Substitutions in a minibinder against ribosomal-protein-alanine N-acetyltransferase

The target is ribosomal-protein-alanine N-acetyltransferase from Thermoplasmata, possibly a single domain of it. The site runs across several strands and the helices and loops beside them, and the binder is a 93-residue minibinder. All structures here are computed, so every effect on binding is a prediction and not a measurement.

Target sequence: MVELRKLKRFEFVDFLKILHKIFPERANPSLFLNLYEIFPDGFVVAVDGEKIVGFAVGVISQEEKGRILLIGVDENYRNKGIGSKLLKMILLVLSLRGVREVELEVRASNVHAIRFYEKMGFRKKDRIRDYYEDGEDAYIMAKYL

Starting binder sequence: EEAYFFDFSRKFLLDFIFNQAEQLFKRAAKKKDEKYEEIYKRFLEVKEAYENNPDFNEDLFEALFDVLKEFYRLDGSREVRALLSLLIELMRQ

Here is the predicted structure of the unmutated complex.
Amino acid sequence: MVELRKLKRFEFVDFLKILHKIFPERANPSLFLNLYEIFPDGFVVAVDGEKIVGFAVGVISQEEKGRILLIGVDENYRNKGIGSKLLKMILLVLSLRGVREVELEVRASNVHAIRFYEKMGFRKKDRIRDYYEDGEDAYIMAKYL
Amino acid sequence: EEAYFFDFSRKFLLDFIFNQAEQLFKRAAKKKDEKYEEIYKRFLEVKEAYENNPDFNEDLFEALFDVLKEFYRLDGSREVRALLSLLIELMRQ
């Protein structure tokens, strides 16, 4: 049975392990530790028993404006609605803190992520050319709460 | 159904750091401390400079670091320390 909740501080190493498993190029431990110290409620996880199987990380970027930084689900747990539940939970956390608009950035080529966010009520807001280091464009997508 | 992510820019992280620092300064301002108010005025000057020229600027980074370091000396909080660490990490990129 998969449960969704806030990340516990003592689980941070386990969070880094699954972050690295899903996004090996992005697993910067010091960056995420500092983000956690600043806004720990923005780290939500899906757990199966004691195992973290998914996560979402969000921050409050400006007054009333939030940003989703990451959503990931372990490959063995995909297609079970866990990603949707994680997104809904982090949006609720941000909303309870007064956030009224949530943004995210996504590679223009990442059709699966774009479709997922569109189904969750996000809309393309802008396109930034040559945004990533490899020259790929980014979409800025937004949802108003 | 699969969930994907991603990514944040150097500009996003700088905007984030300035916003979080300002919220922490506003919280601390309620303590009516003259030294704090002096540092907060310097922070606002650095923030205005960033808003007028948001391009990469090592002088701006150093000015922000100096203000946050002085704020940490007065506040001592985990949050201010994390902001300093985040700024250092950003400068190393």

The starting binder meets the site with three segments. Its N-terminal loop lays F5, F6 and F8 on target residues including F23, L31, L69 and L70. Helix 1 sets F12 and F16 around target V59, and helix 4 lies along the target helix bearing N34, E37 and I38. Each candidate is made from the running best and compared with it.

Candidate 1, S85->G, ranks better. Both serine and glycine at this helix 4 position only graze target N34, but neighboring binder L86 gains packing on target L35 and I38. In helix 1, F16 trades target I60 for S61, while N19 and Q20 lose some packing. Removing the side chain may let helix 4 settle against the target. The substitution is kept.

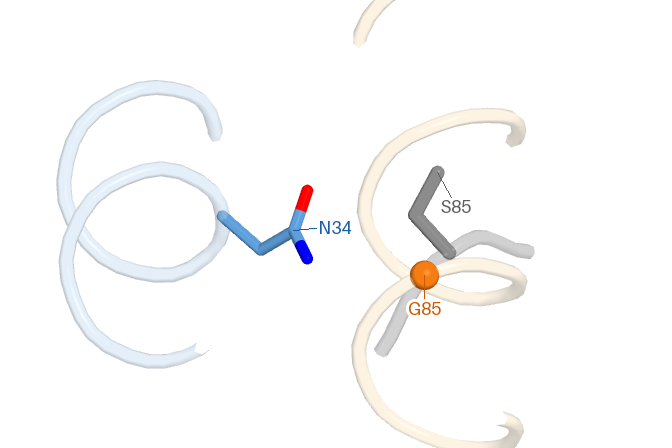
S85->G beside target N34, with the old side chain in gray, the new one in orange and the target in blue. In every panel, a dashed line is a polar contact in that particular model; the text follows the consensus of the predictions, so the two can differ.

Candidate 2 makes F8->H and ranks worse. The loop phenylalanine rests on target L31 and L69, whereas histidine only brushes L31 and E105. Binder L13 also loses target L31. A smaller, polar ring is probably a poor partner for these leucines, and F8 stays.

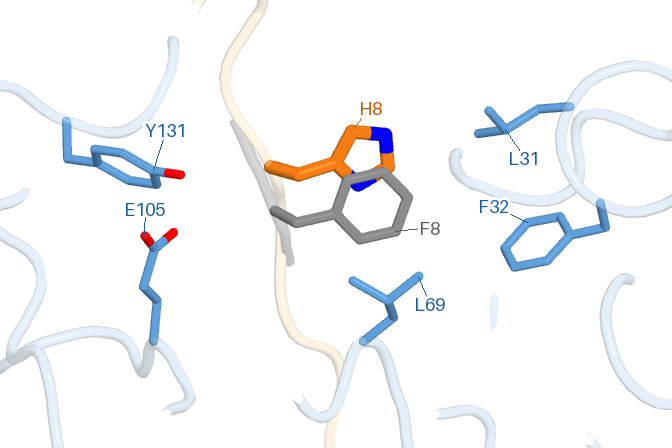
F8->H among target L31, F32, L69, E105 and Y131.

Candidate 3 combines F12->Y with R81->A and ranks far worse. In helix 1, F12 contacts target S61, R67 and L69, and tyrosine retains only R67. In helix 4, alanine gives up the arginine's faint contact with target E37. The added hydroxyl may fit badly against the strands, but the two effects cannot be separated. Both substitutions are dropped.

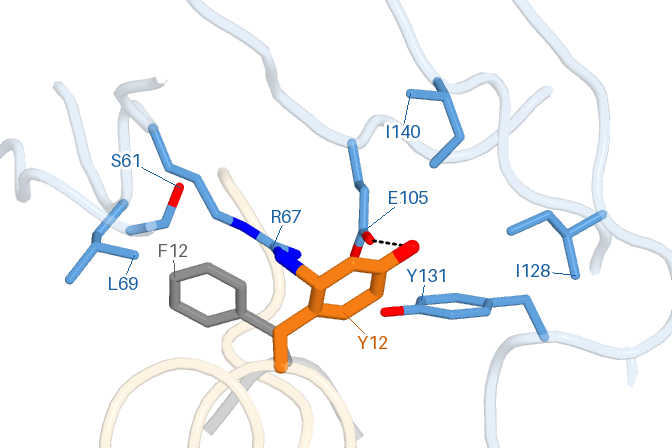
F12->Y with nearby target residues including S61, R67, L69 and Y131.

With E2->N, candidate 4 ranks about the same and is not kept. The loop glutamate lies against target G81 and F116 and hydrogen bonds to S84 and the G81 backbone, while asparagine merely grazes target H112. Binder E1 takes over the bond to S84, which may offset the loss.

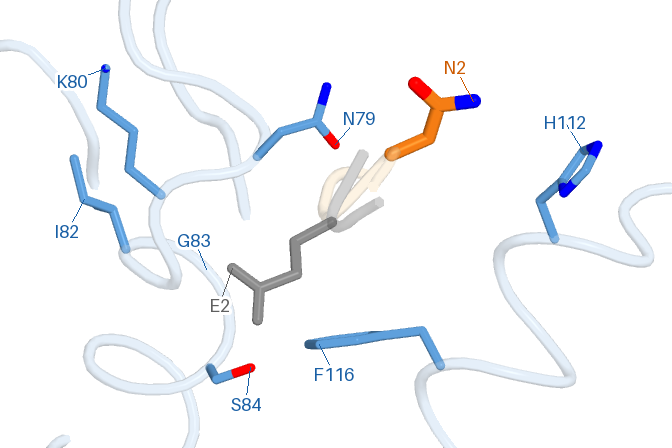
E2->N near target residues including G83, S84, H112 and F116.

Candidate 5, carrying A3->N and E89->L, ranks better. The loop alanine hardly reaches the target, but asparagine sits against target I22 and F23 and hydrogen bonds to the V73 backbone. In helix 4, leucine gives up the glutamate's hydrogen bonds to target N28 and S30, stays against S30 and adds nonpolar contact with L31. Either change could account for the gain, and both enter the running best.

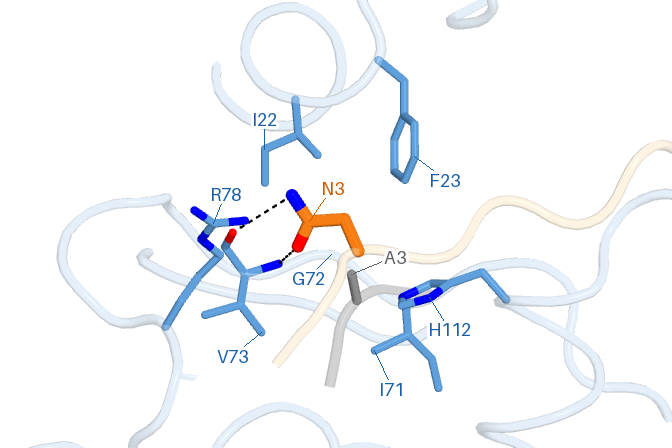
A3->N with target residues including I22, F23 and V73.

A82->G, in candidate 6, ranks better. Local contacts do not explain this, since alanine in helix 4 packs against target N34 and I38 and glycine only skims them and E37. Farther away, binder Y4 gains target I68, L69 and L104, while binder D7 loses a salt bridge to target R107 and binder S9 loses target Y131. The binder may be reseating in a way that favors nonpolar packing by its loop. G82 is carried forward.

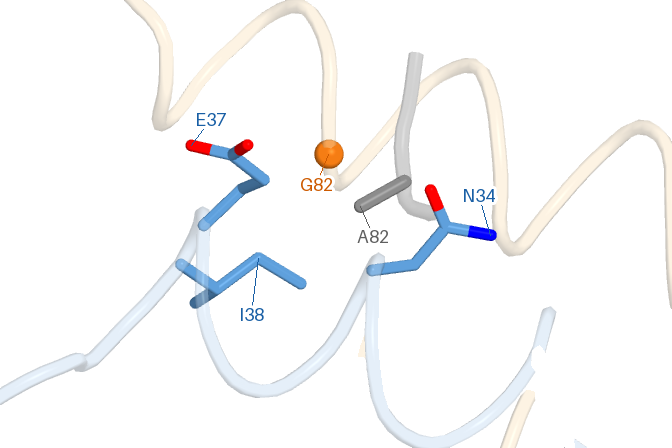
A82->G facing target N34, E37 and I38.

Candidate 7 pairs Q23->M with E48->A and ranks level with the running best. In helix 1, methionine replaces a glancing contact with target E63 by packing on I60. Position 48 in helix 2 has no lasting target contact either way. The extra packing brings no evident benefit in this pair, and neither substitution is kept.

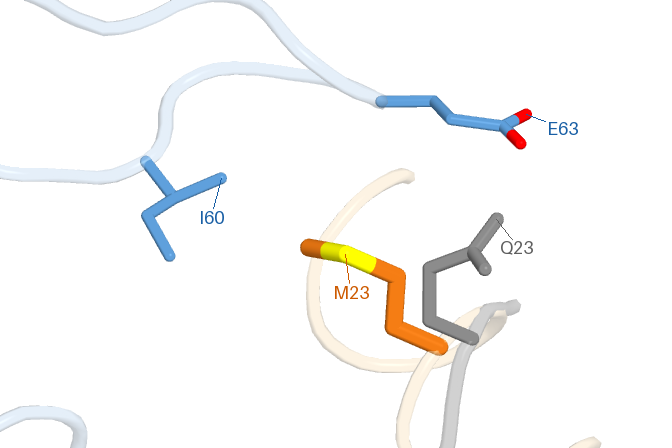
Q23->M beside target I60 and E63.

Candidate 8 tries E2->N on the updated running best, and the ranking is essentially unchanged. Glutamate now rests on target A113, and asparagine rests on F116 instead. This looks like an even trade along one target helix, and E2 stays.

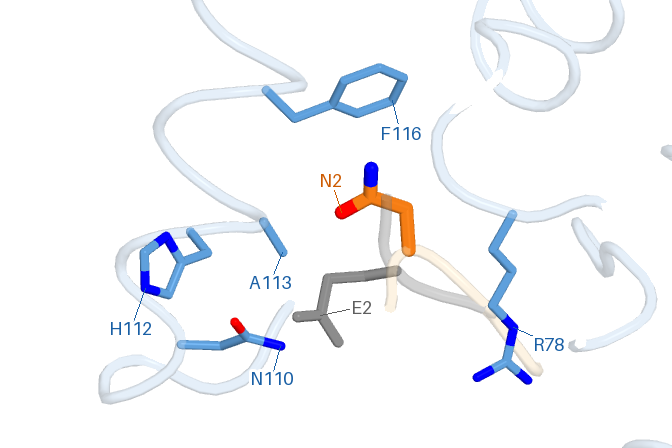
E2->N among target R78, N110, H112, A113 and F116.

Candidate 9, with E1->N and F6->P, ranks far worse. Binder E1 hydrogen bonds to target R78, G83 and S84, while asparagine holds no stable contact, although binder E2 moves onto G83. Binder F6 lies on target R67, L69 and E105 and forms a backbone-to-backbone hydrogen bond with L69. Proline keeps only the L69 packing, and binder N3, Y4 and F8 lose contacts too. Lacking an amide hydrogen, proline plausibly disrupts pairing with the target strand, though its share of the loss is not isolated. The pair is discarded.

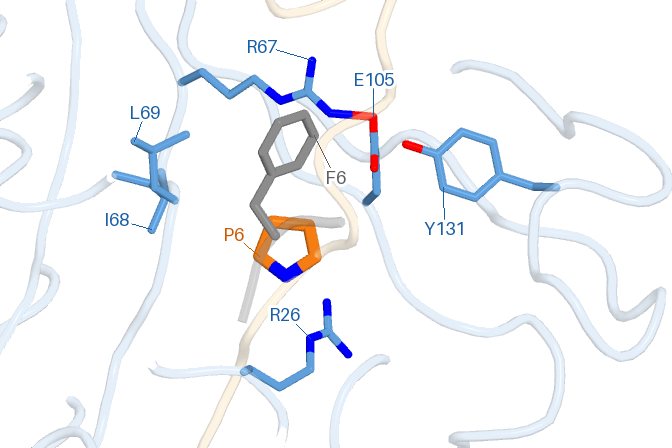
F6->P with target residues including R67, I68, L69 and E105.

For candidate 10, L86->I ranks about the same. Leucine in helix 4 touches target N34 and I38, whereas isoleucine touches L31, N34 and L35. This helix face appears to accept either nonpolar shape. L86 is retained.

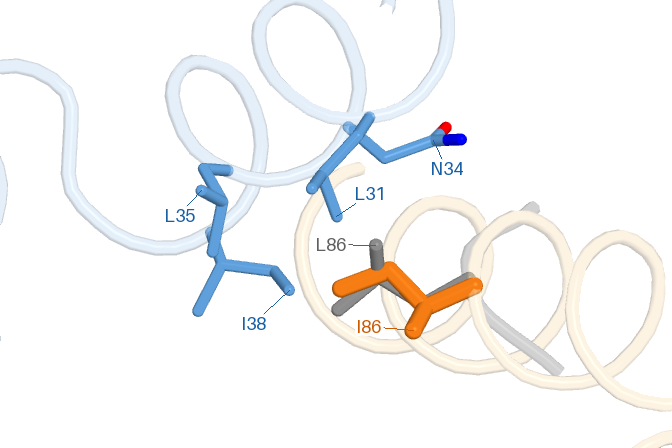
L86->I against target L31, N34, L35 and I38.

Candidate 11 introduces F8->W and ranks worse. Phenylalanine now contacts target L31, F32, L35 and L69, and tryptophan keeps only L35 and L69. Binder F5 also loses its backbone hydrogen bond to target R26. The larger ring probably fits this patch less well and shifts the loop, and it is not kept.

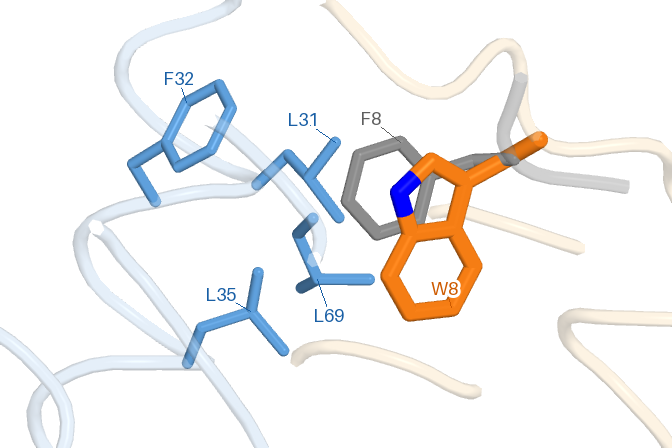
F8->W among target L31, F32, L35 and L69.

E2->N and E79->P together leave candidate 12 ranking much like the running best. Either residue at binder position 2 rests on target A113. In helix 4, proline reduces the glutamate's packing on target I38 to a light touch on E37 and I38, apparently at little cost. Neither substitution is adopted.

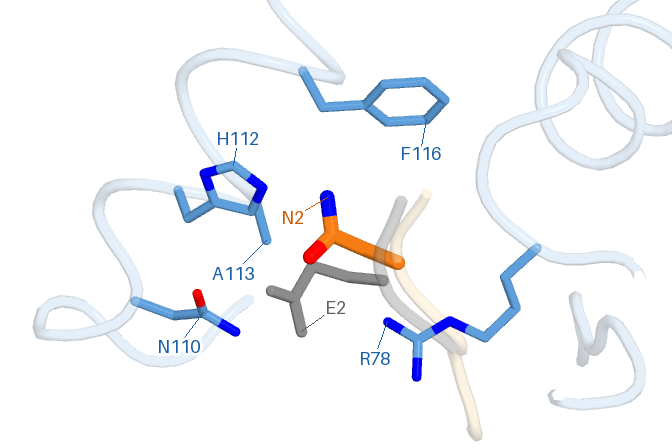
E2->N with target R78, N110, H112, A113 and F116.

Candidate 13 returns to F8->H and ranks worse. Of the phenylalanine's packing on target L31, F32, L35 and L69, only a trace at L31 survives. This again suggests that the patch needs a nonpolar partner, and F8 remains.

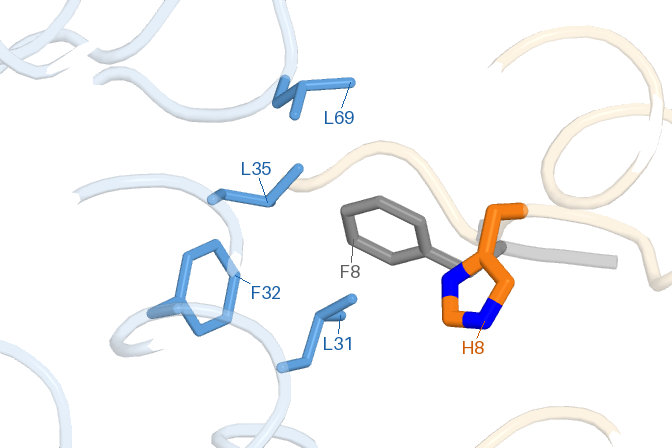
F8->H beside target L31, F32, L35 and L69.

Candidate 14 takes E79->P alone and ranks about the same. Packing on target I38 again fades to marginal contact with E37 and I38, so the glutamate seems to contribute little to predicted binding. The running best is unchanged.

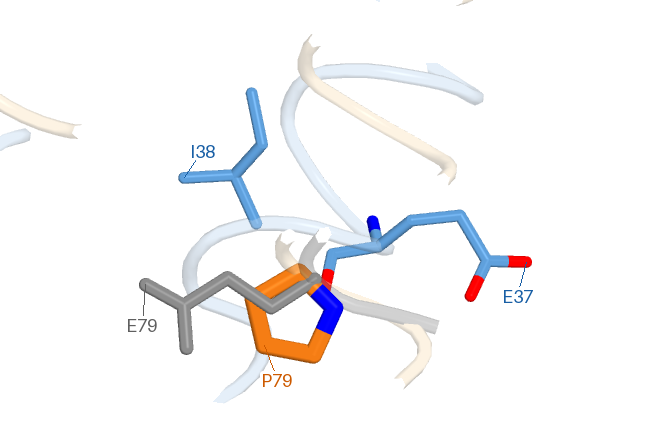
E79->P next to target E37 and I38.

With F5->L, candidate 15 ranks worse. Leucine reaches the same target residues as the loop phenylalanine, namely F23, R26, F32 and L70, but the backbone hydrogen bond to R26 disappears. A flat ring may fill this partly aromatic patch better and hold the backbone in place. F5 is retained.

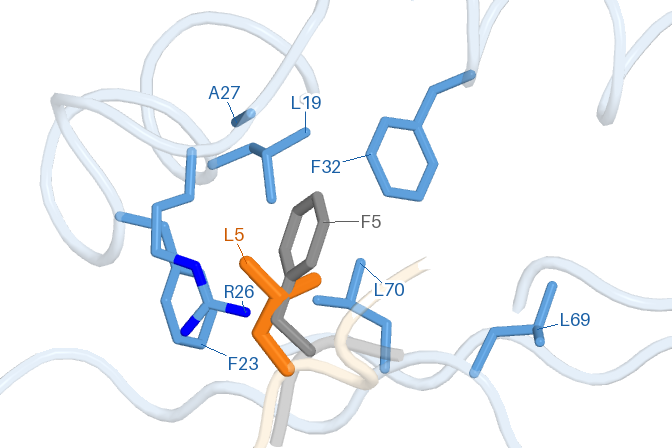
F5->L with target residues including F23, R26, F32 and L70.

Candidate 16, R78->Y in binder helix 4, ranks no differently to speak of. Both side chains lie against target R9 and E37. Tyrosine loses the salt bridge to E37 and removes a positive charge close to R9, although binder R81 now approaches R9. These effects may roughly cancel, and the substitution is not kept.

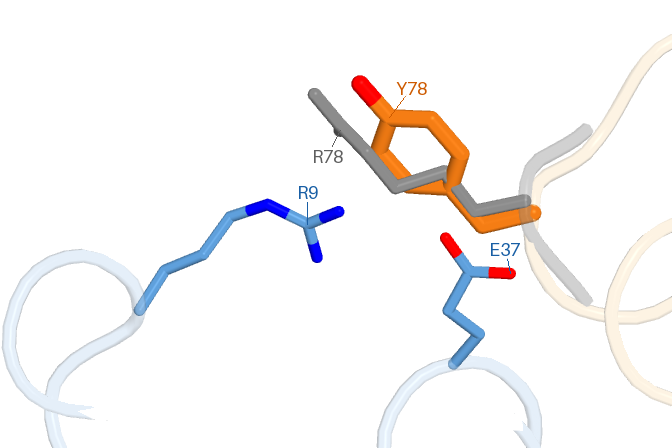
R78->Y beside target R9 and E37.

Candidate 17 joins E2->N to F8->H and ranks worse. Binder position 2 stays on target A113, while histidine lets go of target F32, L35 and L69 and scarcely reaches L31. The backbone bond from binder F5 to target R26 is also lost. The earlier single substitutions point to F8->H as the cause. Both are dropped.

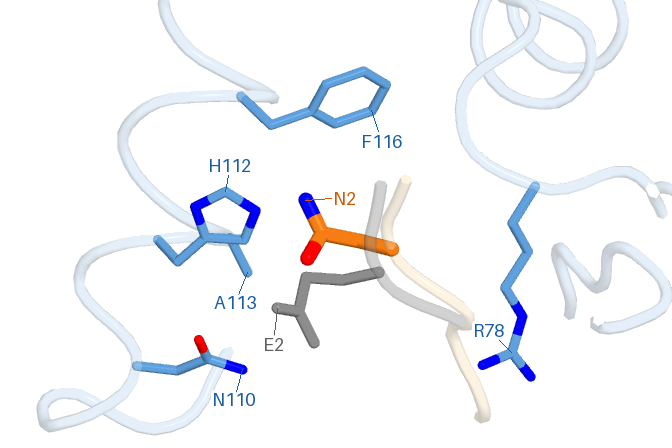
E2->N near target R78, N110, H112, A113 and F116.

Candidate 18, with N3->Y and F8->L, ranks far worse. Tyrosine keeps target I22 and F23 and adds G72 and R78, but lacks the asparagine's hydrogen bond to the V73 backbone. Leucine holds only target L31, leaving F32, L35 and L69. Binder Y4 also loses packing on target I71, and binder F5 its bond to target R26. The loop seems less well seated, and either substitution may contribute. Neither is kept.

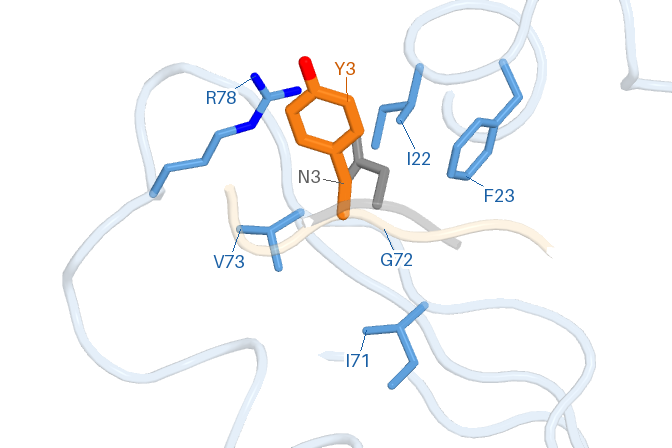
N3->Y among target I22, F23, I71, G72, V73 and R78.

The overall best is candidate 6, which carries A3->N, A82->G, S85->G and E89->L. It ranks far better than the start, and its interface is predicted with confidence.

Final binder sequence: EENYFFDFSRKFLLDFIFNQAEQLFKRAAKKKDEKYEEIYKRFLEVKEAYENNPDFNEDLFEALFDVLKEFYRLDGSREVRGLLGLLILLMRQ

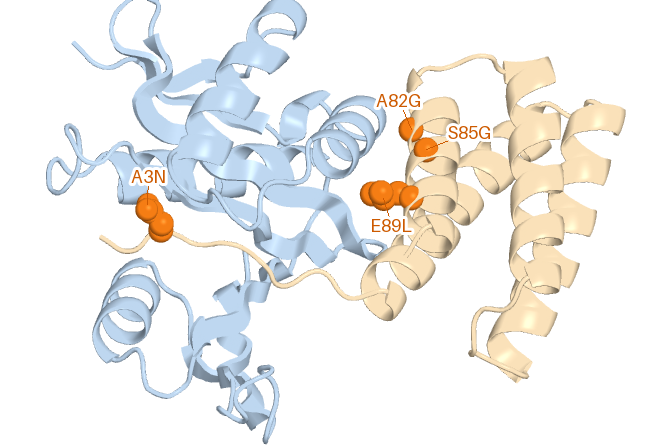
The whole final complex, with the target in pale blue, the binder in pale orange and side chains that differ from the start as orange spheres.

The predictions favor a binder whose N-terminal loop pairs with a target strand, binder Y4 bonding backbone to backbone with target I71 and binder F6 with target L69. They favor phenylalanine at binder position 5, against target F23, R26, F32 and L70, and at position 8, against target L31, F32, L35 and L69. Binder E1 and N3 add hydrogen bonds to the target backbone. In helix 1, F12 rests on target R67 and F16 on target L35, I38 and V59, while N19 and Q20 bond to the backbone of target S61 and I60, though of these binder positions only 12 is varied.

In helix 4, the predictions favor glycine at 82 and 85, facing target N34, and leucine or isoleucine at 86. Binder L89, on target L31, is supported only together with N3. Binder positions 2, 23, 48, 78 and 79 tolerate the substitutions tried without gaining from them. The changes to avoid are histidine or tryptophan at 8 and leucine at 5, along with three pairs whose members are not tested alone: F12->Y with R81->A, E1->N with F6->P, and N3->Y with F8->L.